# Nanobody substitutions against CheY

The target is the chemotaxis protein CheY from Idiomarinaceae, a response regulator of the kind that relays signals to the bacterial flagellar motor. Its site is a largely hydrophobic helix face with polar edges, beside a proline-containing loop and the start of another helix.

Target sequence: MRKVLIADDDFISLEVLKAMLANFEVSILTAMTGEEALNLAGEAPVLIFLDYEMPDMSGAEVCQELRQSDMHKNTPVIAITSHQSASEMSACREAGMNATLHKPVSPEALSELMTEYL

Starting nanobody: EVQLVESGGGLVQPGGSLTLSCAASGSIADIELMAWYRQAPGKKRELVAGIFSSGFTIYADSVKGRFTISRDNAKNSVYLQMNSLRAEDTAVYYCAVIDLVRMIVSHWGQGTLVTVSS

A model of the two together, with the target as the first chain:
């Protein structure tokens, strides 16, 4: 079964997003820190969602690390963010993130991303 | 501003069914995500089911296929149909409004006790 990784330091966010993703035929890996997300990336997820703000690393910093590996050179990485600043969006693009998912996350927006990247 | 009142809890035998109701004091039409949580003795409060204003539903793995959440915006009510009840479903069940922008539960009901016991 294909694996999807989600990383967010907020427990309610992870709980809701995990439950939304359970409507797709995927196995879900959850992380609450950037370090944990990098460790779980070794499980070869085919799609990665990263909250931009995490206590140890930004989502952009995690993506920069992922792109240094052959395993995740091309894996779709989606930023989850409540901010829309030009500097944040630029950092996400420079790190090699493929798209952003703006909070509040709607089932419609999530479904569109799953169709495009899964 | 919105107040939530649960009803329908009680004692039921394993394999039985129960319907919980949550009446809101005001309109729920503009509330994006309504949910049921539960808390068993000695355990953390956990998400059971959620329903978006669009009708999209989410479920915890432990209840999927057995529980059905629904909402009736005309009656400002949310329901949880619980079938095939198990001892592990024994808990206080809470109706909740999830604020997806802040990712918090903005409103809790008082709770209704469900006991599944032979």
């Amino acid at each position: 079964m294909r694996k999807v990784l989600i990383a967010d330091d907020d427990f309610i966010s992870l709980e809701v997003l995990k439950a939304m993703l359970a409507n797709f035929e995927v196995s879900i890996l959850t992380a609450m820190t950037g370090e944990e997300a990098l460790n779980l990336a070794g499980e070869a997820p085919v799609l990665i969602f990263l909250d931009y703000e995490m206590p140890d690393m930004s989502g952009a910093e995690v993506c920069q690390e992922l792109r240094q590996s052959d395993m995740h050179k091309n894996t779709p990485v989606i930023a989850i963010t409540s901010h829309q600043s030009a500097s944040e969006m630029s950092a996400c693009r420079e790190a090699g993130m493929n798209a952003t998912l703006h909070k509040p996350v709607s089932p419609e927006a999530l479904s569109e991303l799953m169709t495009e990247y899964l | 501003e919105v107040q939530l009142v649960e009803s329908g809890g009680g004692l039921v035998q394993p394999g039985g069914s129960l319907t919980l109701s949550c009446a809101a004091s005001g309109s729920i039409a503009d509330i994006e995500l309504m949910a049921w949580y539960r808390q068993a003795p000695g355990k953390k409060r956990e998400l059971v089911a959620g329903i978006f204003s669009s009708g999209f539903t989410i479920y915890a793995d432990s209840v999927k296929g057995r529980f059905t959440i629904s909402r009736d915006n005309a009656k400002n009510s949310v329901y949880l149909q619980m079938n095939s009840l198990r001892a592990e479903d024994t808990a206080v069940y809470y109706c909740a409004v999830i604020d997806l922008v802040r990712m918090i539960v903005s409103h809790w009901g008082q709770g209704t006790l469900v006991t599944v016991s032979s």

Nothing here is measured at the bench; both the structures and the outcomes are computed predictions. Numbering is sequential along each chain, not an antibody scheme. Each round alters the template, meaning the best design so far.

In the starting model, binder Leu33, Phe52, Phe56, Ile58, Leu100 and Met103 supply nonpolar contacts. The backbones of binder Leu47 and Thr57 hydrogen-bond to target Glu15 and Asn23, respectively, and binder Lys64 bonds to the backbone of target Ala22.

## The CDR loops along the helix face

Round 1 combines Ser54Phe in CDR2 with Met103Phe in CDR3, and the predicted effect is strongly negative. In the template, Ser54 grazes target Glu108, while Met103 lies against target Ile12, Ser13 and Val16. The variant cannot be placed reliably. A rigid ring may fit poorly where flexible methionine sits, but either substitution could be responsible.

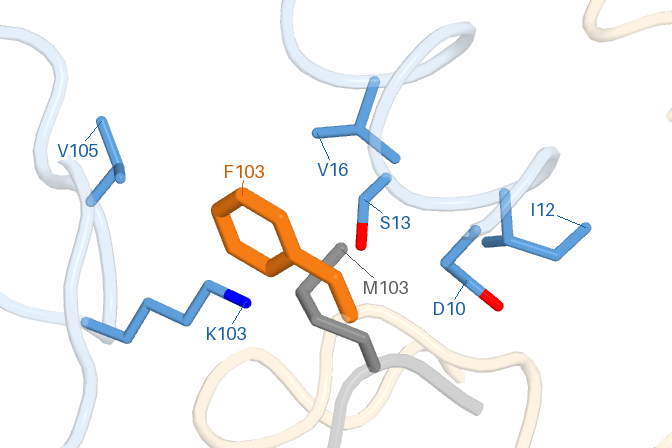
Binder Met103Phe, with the old side chain in gray, the new one in orange, and target residues including Ile12, Ser13 and Val16 in blue. Only one of the repeated predictions is pictured each time, with dashes for its possible hydrogen bonds; a bond that most other predictions lack is treated as absent in the text.

Round 2, Leu33Trp with Ser54Arg, comes out far behind in the prediction. Leu33 in CDR1 rests on target Val16, and the variant has no dependable pose. Tryptophan may crowd that spot, and any attraction between Arg54 and target Glu108 is evidently too little to rescue the pair.

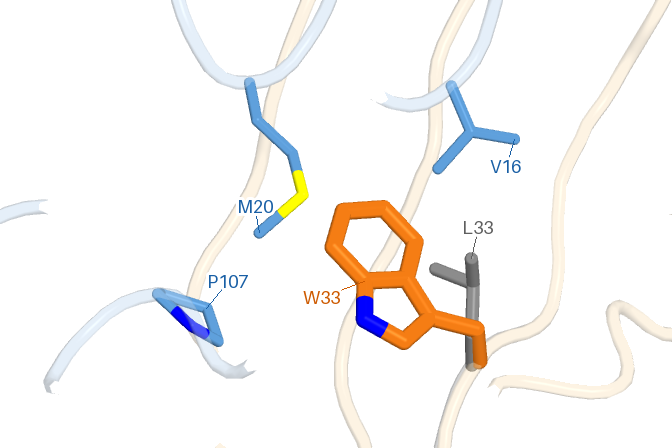
Binder Leu33Trp beside target Val16, Met20 and Pro107.

In round 3, the CDR2 pair Phe56Arg and Tyr59Trp is predicted to be very harmful. Phe56 originally covers target Pro107, and Tyr59 only brushes target Ala19; the new contacts are uncertain. Aromatic rings pack well against proline, so a charged replacement is a plausible cost, though it is not isolated here.

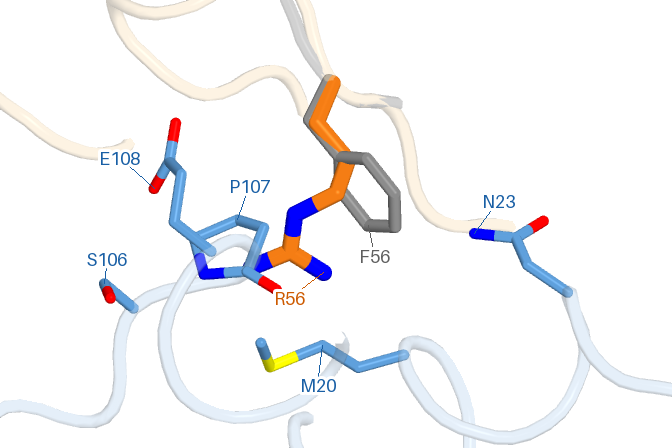
Binder Phe56Arg, overlaid on the template's pose, near target Met20, Asn23, Pro107 and Glu108.

Round 4 makes Phe52Val alone, which underperforms badly in silico. The ring of this CDR2 residue spans target Met20 and Pro107, and without it the model finds no convincing placement. Valine is hydrophobic too, but probably too short to bridge them.

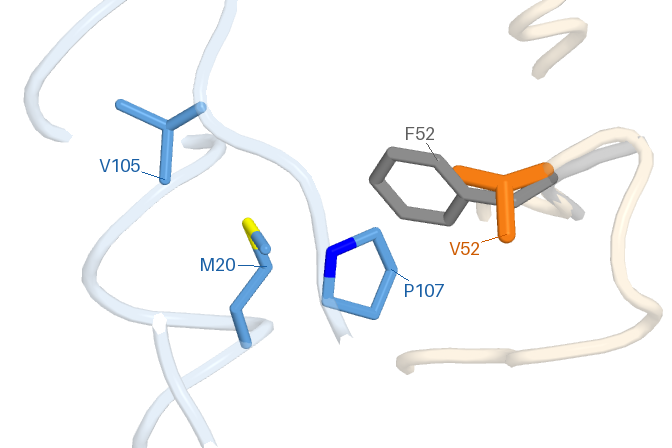
Binder Phe52Val, overlaid on the template's pose, with target Met20, Val105 and Pro107.

Ile58Leu, in round 5, has a large negative predicted effect. Ile58 in CDR2 sits on target Val16, Ala19 and Met20, whereas the leucine variant docks ambiguously. Size and hydrophobicity hardly change, which suggests that this patch is sensitive to side-chain shape.

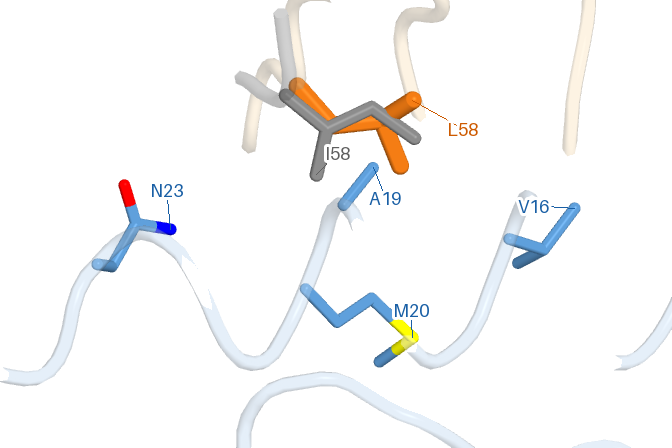
Binder Ile58Leu facing target Val16, Ala19, Met20 and Asn23.

Round 6 pairs Leu100Lys with Val105Leu in CDR3 and comes out behind in the prediction. Binder Leu100 leans on target Pro104, and binder Val105 just reaches target Ile12. The variant's contacts are unresolved. A charge beside the nonpolar proline may be unfavorable, but the two effects cannot be separated.

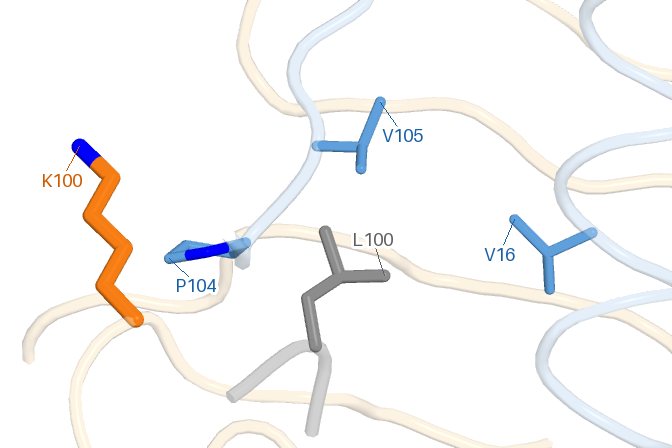
Binder Leu100Lys, overlaid on the template's pose, near target Val16, Pro104 and Val105.

Round 7 tests Leu33Ile, which is predicted to be harmful. Leucine's contact with target Val16 gives way to an uncertain pose. Branching closer to the backbone may alter the side chain's reach or the shape of CDR1. The starting design remains the template.

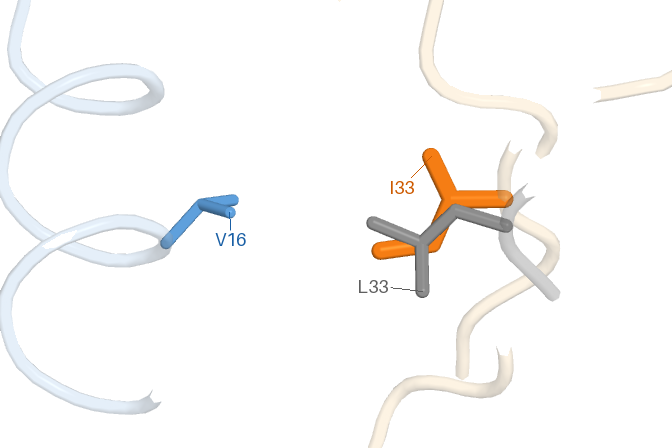
Binder Leu33Ile next to target Val16.

## CDR2 and the surface around target Met20 and Pro107

Round 8 brings together Met34Val, Phe52Trp and Ile104Val, and the variant outperforms the template in silico. Trp52 keeps the contacts with target Met20 and Pro107 and extends to Val16, which binder Leu33 stops packing against. Binder residue 34 in CDR1 has no stable target contact either way, and residue 104 in CDR3 still skims target Ile12. The larger ring is a plausible explanation, though not an isolated one. All three substitutions enter the template.

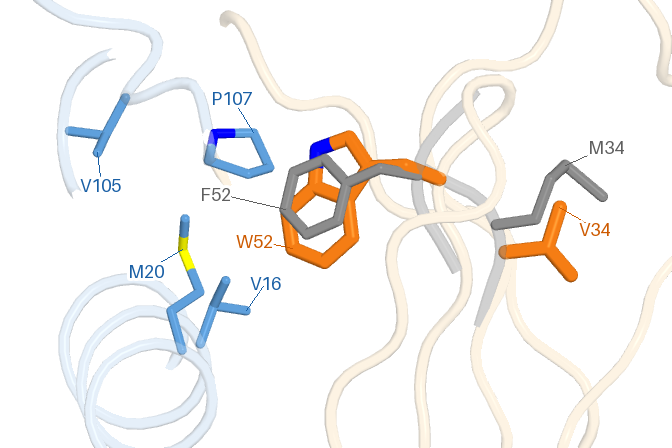
Binder Phe52Trp and Met34Val, shown with target Val16, Met20, Val105 and Pro107.

For Tyr59Val in round 9, the predicted effect is negative. Tyrosine makes only glancing contact with target Ala19, and valine makes none that persists. So small a change in contact does not readily explain the result.

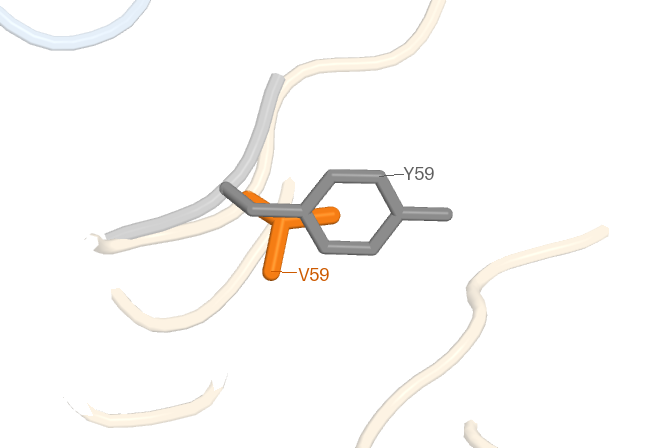
Binder Tyr59Val, with no target residue close enough to be drawn.

Round 10, Phe56Ile, falls far behind in the prediction. The ring lying on target Pro107 is removed, and no trustworthy pose remains. Since isoleucine is also nonpolar, the flat aromatic face seems to matter beyond hydrophobicity alone.

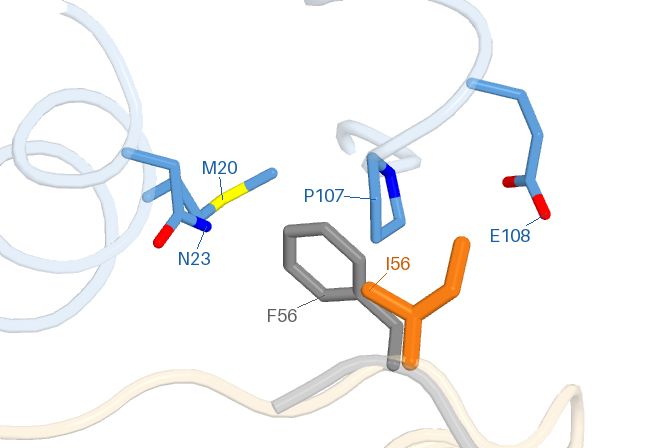
Binder Phe56Ile among target Met20, Asn23, Pro107 and Glu108.

Round 11 makes Trp52Tyr, predicted to be severely harmful. Tryptophan stretches across target Val16, Met20 and Pro107, while the tyrosine variant has no clear placement. Phenylalanine supports a pose here, so smaller size is unlikely to be the whole reason; the hydroxyl may be poorly accommodated among nonpolar neighbors.

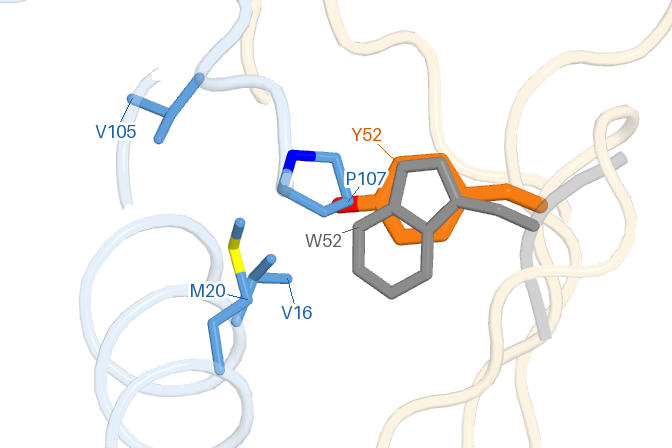
Binder Trp52Tyr opposite target Val16, Met20, Val105 and Pro107.

In round 12, Trp52Phe with Arg102Ser underperforms in silico. Phe52 holds target Met20 and Pro107 but loses Val16, which binder Leu33 touches again. Neither arginine nor serine at CDR3 position 102 engages the target steadily. This reverses the contact changes of round 8 and supports a preference for tryptophan, although Arg102Ser may contribute. The template keeps Trp52 and Arg102.

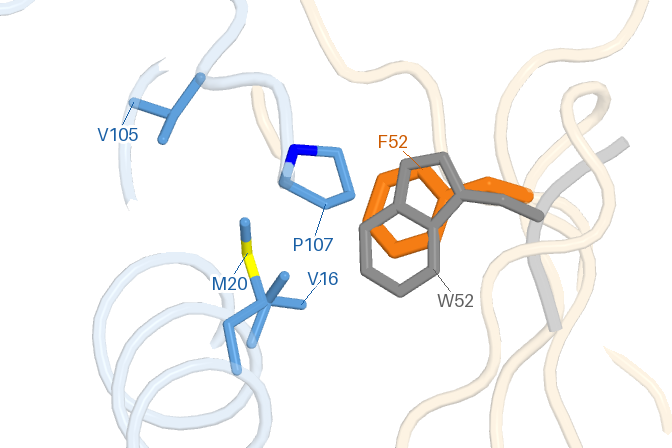
Binder Trp52Phe with target Val16, Met20, Val105 and Pro107.

## CDR3 at the start of the target helix

Round 13 introduces Met103Ser, and the predicted effect is positive. Methionine's packing against target Ile12, Ser13 and Val16 is exchanged for a hydrogen bond to Ser13. Nearby, binder Leu100 gains contact with target Val16, and binder Val101 with target Pro104. A small polar residue appears to suit this edge and may let CDR3 settle closer. Ser103 is carried forward.

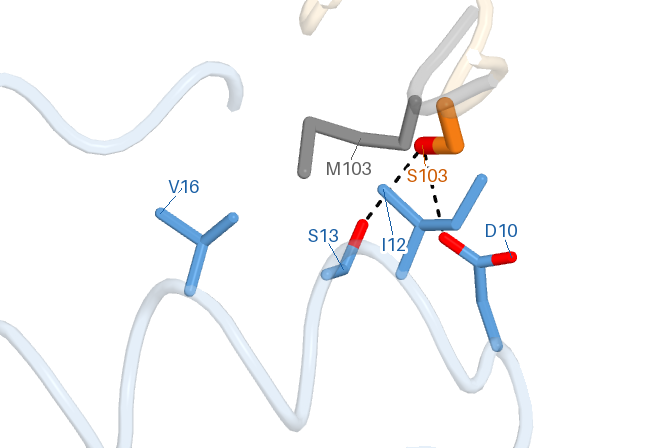
Binder Met103Ser near target Asp10, Ile12, Ser13 and Val16.

## The middle of the helix face and its flanks

Round 14 combines Ser54Met, Ile58Tyr and Leu100Ile, and comes out far behind in the prediction. In the template, Ser54 lightly touches target Glu108, Ile58 meets target Ala19 and Met20, and Leu100 bridges target Val16 and Pro104. The variant's pose is unreliable. A buried hydroxyl at 58 or altered branching at 100 could be costly, and Met54 cannot be excluded.

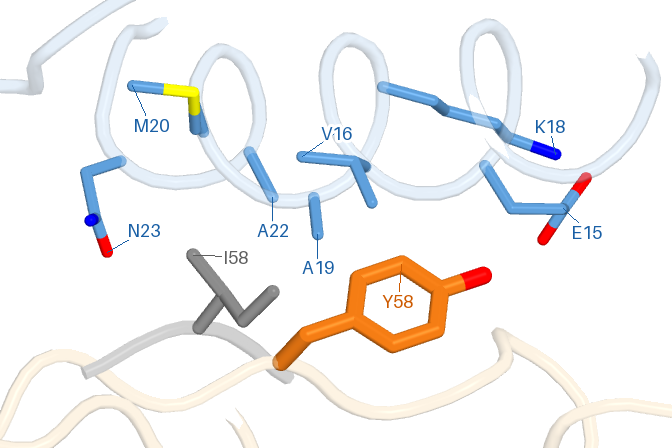
Binder Ile58Tyr beside target residues including Val16, Ala19, Met20 and Asn23.

Phe56Leu with Val105Tyr, in round 15, underperforms by a wide margin in silico. Binder Phe56 rests on target Pro107 and binder Val105 grazes target Ile12, but their replacements cannot be located with confidence. The result fits the earlier losses of the ring at 56, though the bulky tyrosine may also interfere.

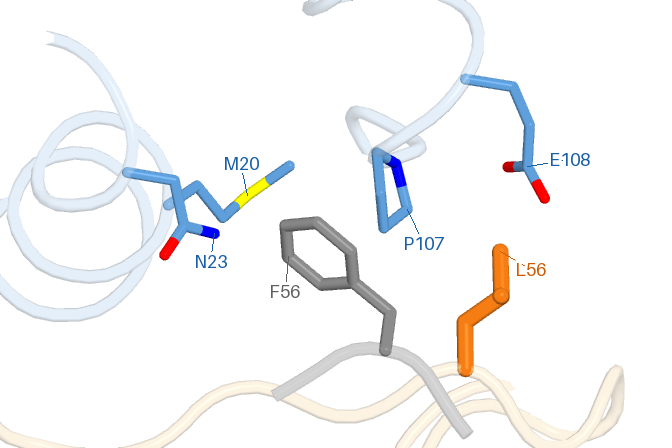
Binder Phe56Leu near target Met20, Asn23, Pro107 and Glu108.

Round 16 pairs Ile58Phe with Val105Ile and is predicted to be helpful. Phe58 covers target Val16 as well as Ala19 and Met20, and Ile105 turns a marginal touch on target Ile12 into packing. Binder Trp52 trades target Val16 for Ser106, while binder Phe56 gains target Met20. Both substitutions add nonpolar surface against nonpolar partners, so either may account for the gain. Both join the template.

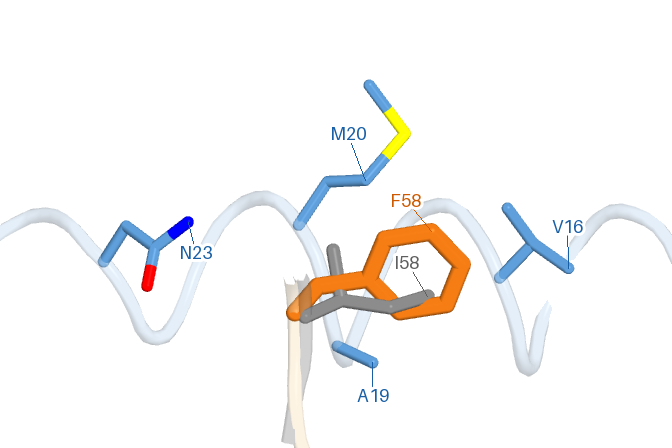
Binder Ile58Phe facing target Val16, Ala19, Met20 and Asn23.

In round 17, Phe56Glu and Tyr59Ile together have a negative predicted effect. Phe56 contacts target Met20, Asn23 and Pro107, whereas glutamate retains only Pro107, and binder Trp52 loses target Ser106. Ile59 brushes target Ala19, as tyrosine does, and also Ala22. Reduced packing at 56 is a likely cost, but round 9 shows that replacing Tyr59 can matter by itself. Neither substitution is kept.

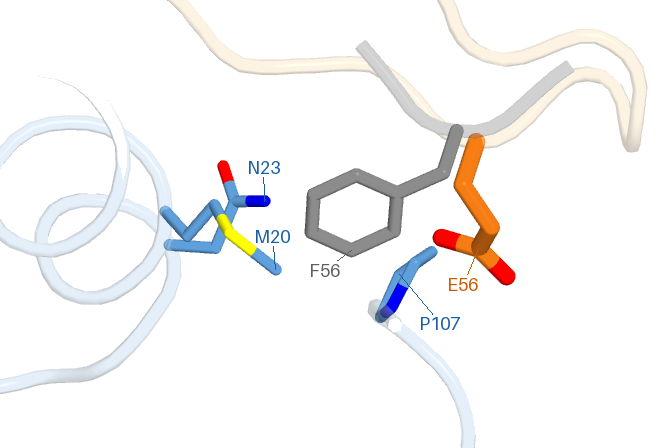
Binder Phe56Glu with target Met20, Asn23 and Pro107.

## The whole interface

The best design is the template from round 16, carrying Met34Val, Phe52Trp, Ile58Phe, Met103Ser, Ile104Val and Val105Ile. It comes out far ahead of the start in the prediction, and its interface is modelled with moderate confidence.

Final nanobody: EVQLVESGGGLVQPGGSLTLSCAASGSIADIELVAWYRQAPGKKRELVAGIWSSGFTFYADSVKGRFTISRDNAKNSVYLQMNSLRAEDTAVYYCAVIDLVRSVISHWGQGTLVTVSS

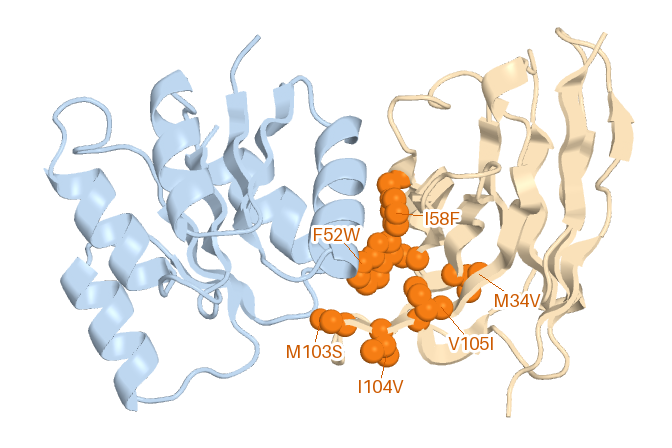
The final complex, with the target in pale blue, the binder in pale orange, and side chains that differ from the start as orange spheres.

The predictions favor an aromatic CDR2 over the target's hydrophobic patch: binder Trp52 and Phe56 against target Met20 and Pro107, and binder Phe58 across target Val16, Ala19 and Met20. In CDR3 they favor a small hydrogen-bonding Ser103 beside target Ser13 and Asp10. Around it sit nonpolar side chains, with binder Leu100 and Val101 on target Pro104 and binder Ile105 on target Ile12. The evidence for Phe58 and Ile105 is shared between them. The hydrogen bonds from binder Leu47, Thr57 and Lys64 are retained but untested.

On the binder, the predictions argue against valine or tyrosine at 52, non-aromatic residues at 56 and valine at 59, and less directly against a charge at 100. Even Ile58Leu and Leu33Ile are disfavored, so this target appears to want nonpolar side chains of a particular shape, with polar partners at the edges of the patch.